The surface we are looking at belongs to a putative SnoaL-like aldol condensation-catalyzing enzyme from Bacteroidota, and it comprises one side of a helix, several strands and a loop. A nanobody was modelled onto it and then altered one substitution at a time. All the structures and binding effects here were predicted by computation, and none was measured.

The target: MDNKIFITEGFKKIFGTAEFDEAFLRQLFDTSYIQHVDGKTMGLEEFIQHMKLLKERTQSIHVDFRSVITEGEIVFSNHVVEALMKDGSSSVIQVIAEFRINNGKVYYCDELTHLISGDAASRDLGSAH

The starting nanobody: QVQLVETGGGLVQAGGSLRLSCAASGNISSLSSLGWYRQAPGKQRELVAAILNDGSTNYADSVQGRFTISRDNAKNAVYLQMNSLTPEDTAVYFCNAVRNINGNAIYFTDYWGQGTQVTVSS

Residues are numbered sequentially along each chain, not by an antibody scheme. At the outset, the binder's CDR3 lay against the target's strands and the helix from H50 to R57, while CDR1 and CDR2 gathered around target loop residue D87. Each trial was compared with the parent sequence, meaning the best design up to that point.

## Trial 1: F108L

Relative to the parent sequence, F108L made the predicted interaction far weaker. This CDR3 phenylalanine had rested against H50, L53, L54 and R57 of the target helix. With leucine, the nanobody could not be placed reliably, so we can only infer that the broad ring mattered.

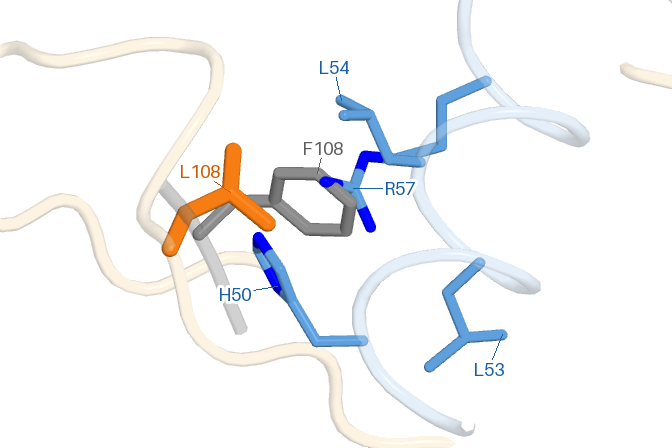
F108L, with the old side chain in gray, the new one in orange, and target H50, L53, L54 and R57 in blue. Only one of the repeated predictions is pictured each time, with dashes for its possible hydrogen bonds; the discussion ignores those that don't recur across predictions.

## Trial 2: F108Y

After F108Y, the binder showed a loss in predicted affinity. Tyrosine still lay against target H50, L54 and R57 and hydrogen-bonded to the backbone of L53 and L54, but binder A105 lost its backbone bond to R57. Accommodating the hydroxyl may have cost more than the new bonds repaid.

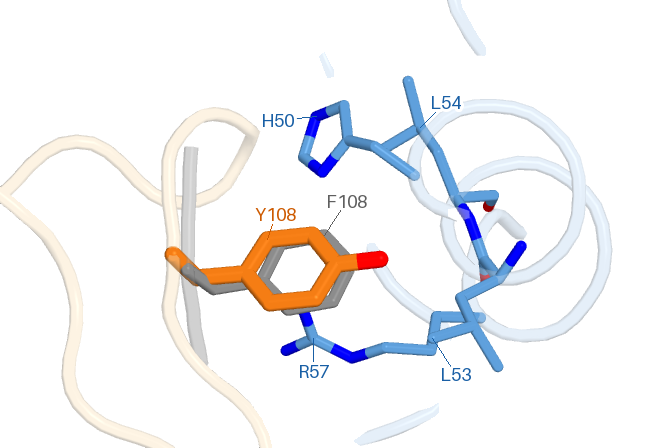
F108Y beside target H50, L53, L54 and R57.

## Trial 3: S30N

The S30N variant showed essentially unchanged binding in the model and was not kept. This CDR1 serine had only grazed target D124, and asparagine found no lasting partner, suggesting a position at the fringe of the interface.

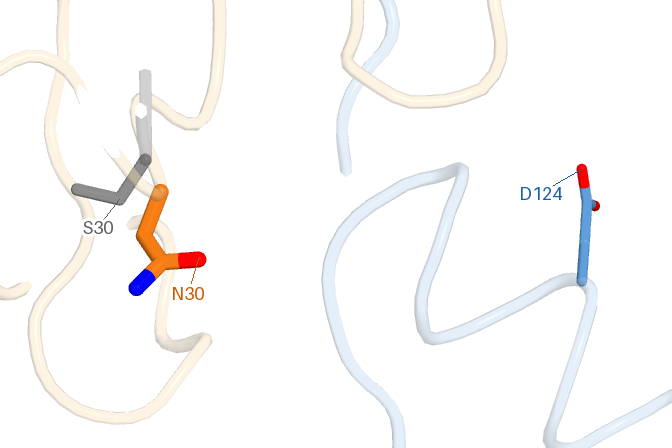
S30N and target D124.

## Trial 4: N104F

As far as predicted binding went, N104F was severely detrimental. The CDR3 asparagine had leaned on target I93. A hydrophobic ring might seem a natural partner for isoleucine, but no trustworthy binding arrangement emerged, leaving the cause uncertain.

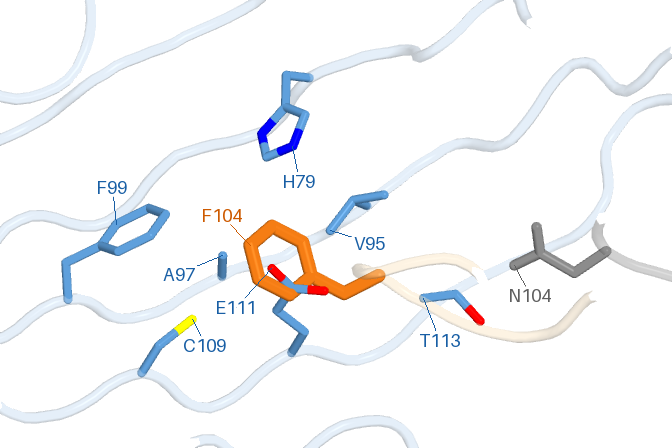
N104F laid onto the parent's pose, with target residues including V95, E111 and T113.

## Trial 5: N100T

Next came N100T, and computed binding held about level. In CDR3, a glancing contact with target R57 gave way to an equally faint one with target S122. Neither small polar residue seemed to contribute much, and the parent sequence stood.

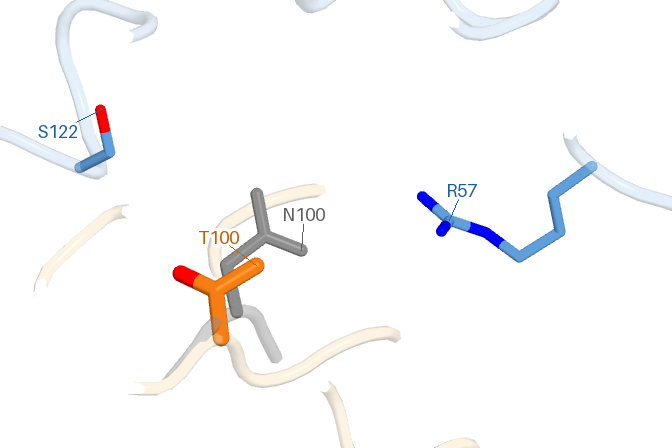
N100T with target R57 and S122.

## Trial 6: N104Y

The predicted consequence of N104Y was weakened binding. Tyrosine kept the contact with target I93, packed against T113 and L115, and hydrogen-bonded to T113 and the L115 backbone. Further contacts appeared elsewhere, although binder I106 lost target V81. The added contacts did not explain the decline, but both aromatic substitutions fared worse than asparagine, suggesting that bulk was unwelcome here.

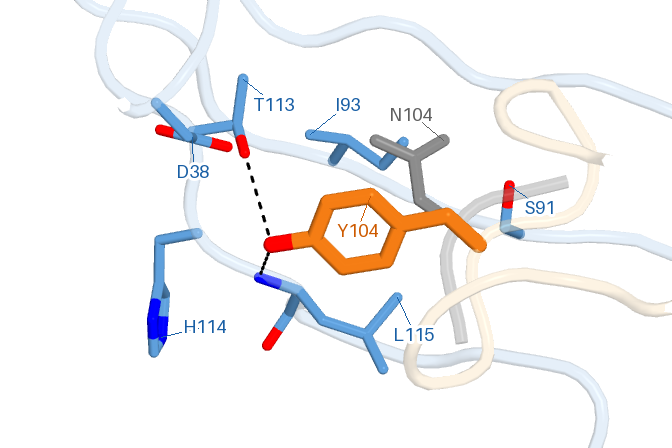
N104Y among target residues including I93, T113 and L115.

## Trial 7: N100Y

Compared with the parent sequence, N100Y made the modelled interaction stronger. Where asparagine had merely brushed target R57, tyrosine hydrogen-bonded to R57, D87 and S89 and lay against S89 and A120. Binder D54 also gained a salt bridge to target R123, though binder A105 lost its bond to R57. The long ring probably carried its hydroxyl to partners that asparagine and threonine could not engage. This variant became the parent sequence.

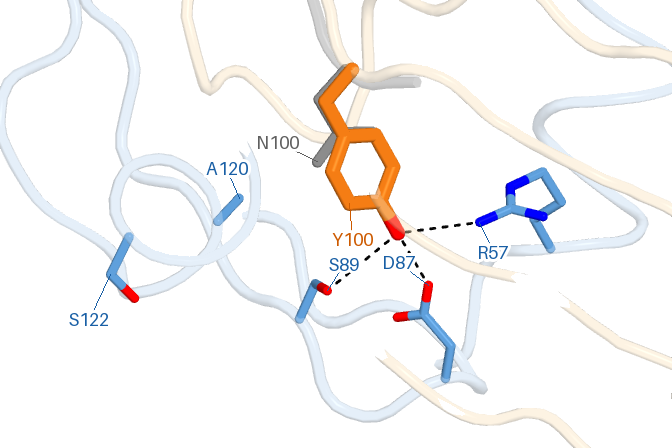
N100Y with target R57, D87, S89, A120 and S122.

## Trial 8: I106V

After I106V, predicted affinity was on a par with the new parent sequence. Valine kept this CDR3 position's backbone bond to target H50 and its packing against L54 and I93, but no longer reached V81. Elsewhere, binder D110 gained a salt bridge to target R57, while binder Y100 lost its bonds to R57 and S89. The changes may have cancelled out, and isoleucine stayed.

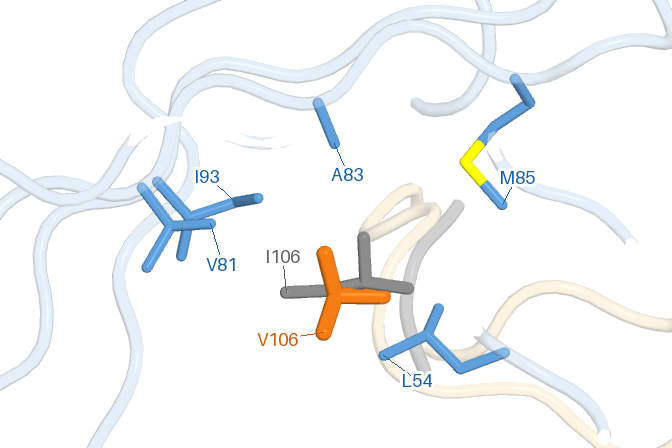
I106V with target L54, V81, A83, M85 and I93.

## Trial 9: S33K

The S33K variant showed reduced binding in the prediction. In CDR1, serine's hydrogen bond to target D87 became a salt bridge, and CDR3 picked up new contacts. However, framework residues R45 and L47 lost their hold on target E56 and K86, respectively, including the E56 salt bridge. Making room for the long lysine may have shifted the nanobody.

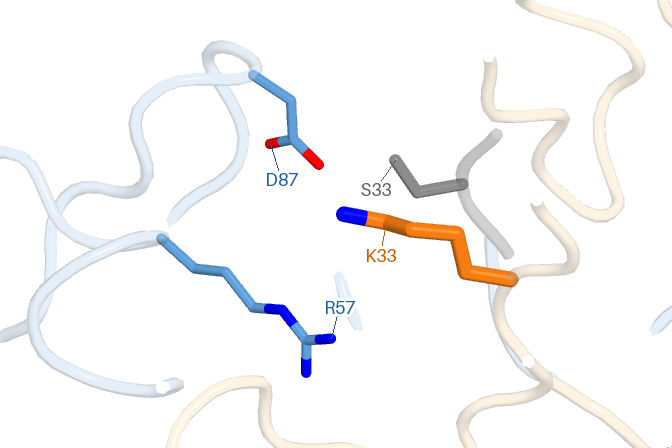
S33K beside target R57 and D87.

## Trial 10: I106Q

For computed binding, I106Q was beneficial. Glutamine preserved the backbone bond to target H50 and the contact with V81, while giving up L54 and I93. Binder Y100 gained packing against target M85, and target R57 exchanged its contacts with binder V98 and Y100 for a salt bridge to D110. That bridge had also appeared with valine, without benefit, so the contacts did not fully explain the gain. I106Q joined N100Y in the parent sequence.

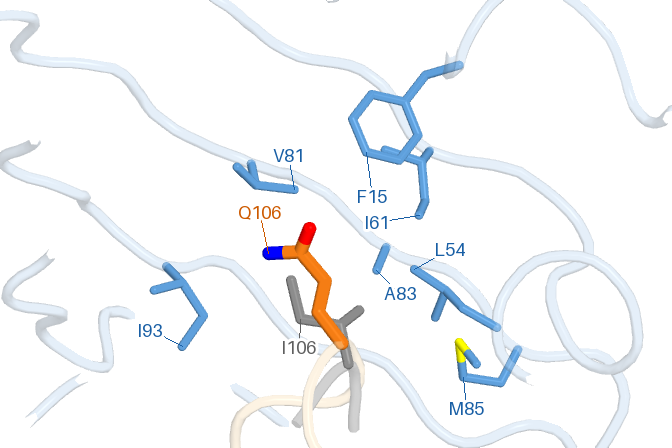
I106Q among target residues including L54, V81, M85 and I93.

## Trial 11: F108L

We return to F108L, now in the updated parent sequence, where predicted binding worsened sharply. Leucine touched target L53 and R57 but lost phenylalanine's contacts with H50 and L54, and a new contact between binder Y37 and target R57 did not compensate. Apparently the smaller side chain covered too little of the helix.

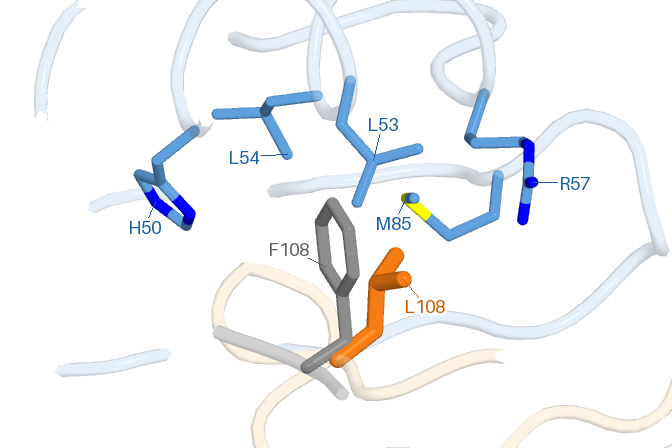
F108L with target H50, L53, L54, R57 and M85.

## Trial 12: G103I

The consequence of G103I was greatly weakened binding in the model. This CDR3 glycine had only skimmed target S91, I93, L115 and A121, and the variant could not be positioned with confidence. Glycine may have allowed a close approach or a backbone turn that branched isoleucine could not.

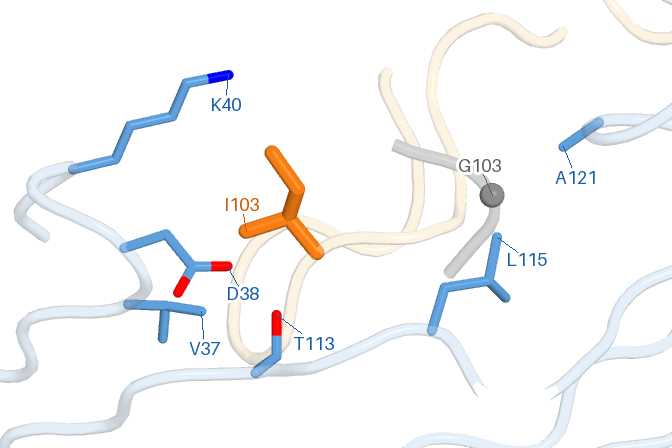
G103I laid onto the parent's pose, with target residues including T113, L115 and A121.

## Trial 13: G103L

Against the same parent sequence, G103L made the predicted interaction much weaker. Leucine settled against target L115, but binder Y100 lost its contact with target M85. Together with the isoleucine result, this suggested that glycine's small size or flexibility was worth more than added hydrophobic surface.

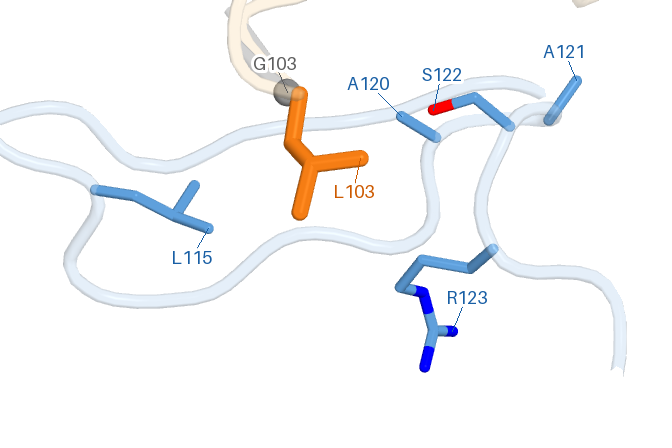
G103L near target L115, A120, A121, S122 and R123.

## Trial 14: Y100R

After Y100R, the binder showed a large loss in expected affinity. Tyrosine had lain against target M85 and S89 and hydrogen-bonded to D87. Arginine instead bonded to S89 and the S90 backbone, forming no salt bridge with D87, while binder L47 and L52 lost contact with target K86 and D87. Length and positive charge seemed a poor replacement for the ring and its hydroxyl.

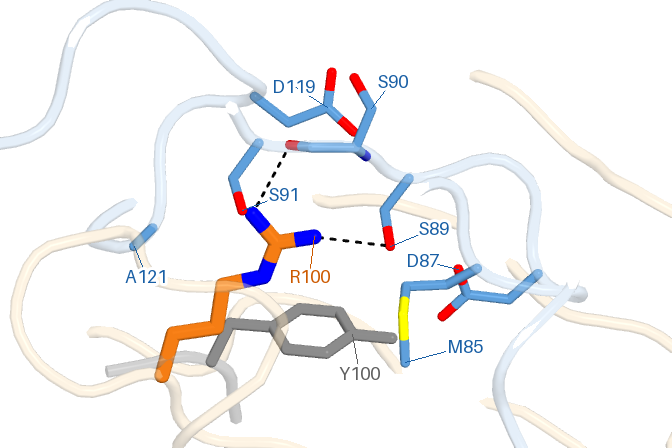
Y100R among target residues including M85, D87, S89 and S90.

## Trial 15: A105V

The A105V variant showed improved binding in the model and was kept. Valine retained this CDR3 alanine's contact with target M85 and its backbone bond to S91, and added packing against A83, S89, S90 and S91. Its extra methyl groups probably filled spare room along the strands, and valine's preference for an extended backbone may have helped.

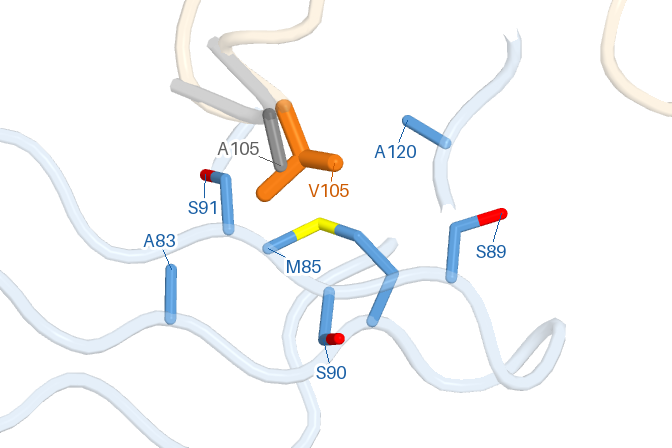
A105V with target A83, M85, S89, S90, S91 and A120.

## The design and its lessons

The best design overall carried N100Y/A105V/I106Q, all in CDR3. It was predicted to bind far better than the starting nanobody, with a confidently modelled interface.

Its sequence: QVQLVETGGGLVQAGGSLRLSCAASGNISSLSSLGWYRQAPGKQRELVAAILNDGSTNYADSVQGRFTISRDNAKNAVYLQMNSLTPEDTAVYFCNAVRYINGNVQYFTDYWGQGTQVTVSS

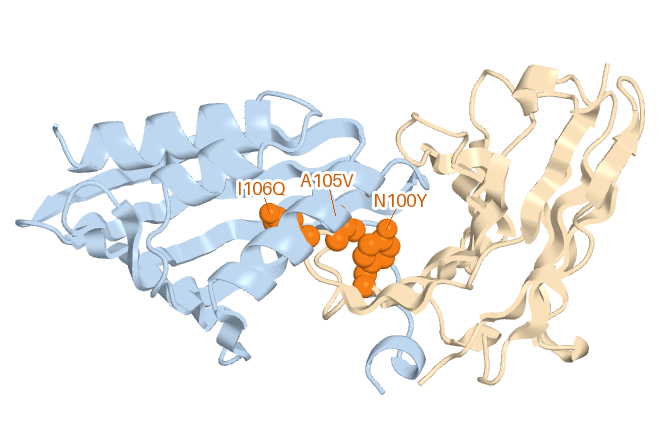
The whole final complex, with the target in pale blue, the binder in pale orange, and side chains that differ from the start as orange spheres.

So what did this target want? Along its helix, the predictions favored phenylalanine at binder position 108, in an interface where binder R45 and D110 formed salt bridges with target E56 and R57. At the target's D87 loop, they favored tyrosine at binder position 100, offering both a ring and a hydrogen bond, and a small polar serine at 33. Against the strands, they preferred compact, hydrophobic valine at 105 and glutamine at 106, with backbone bonds to target S91 and H50 intact.

The predictions argued against bulky replacements for binder G103, aromatic rings at 104, leucine or tyrosine at 108, lysine at 33 and arginine at 100. Several of those made attractive new contacts, so judge a substitution by what the whole interface keeps as well as by what one side chain gains.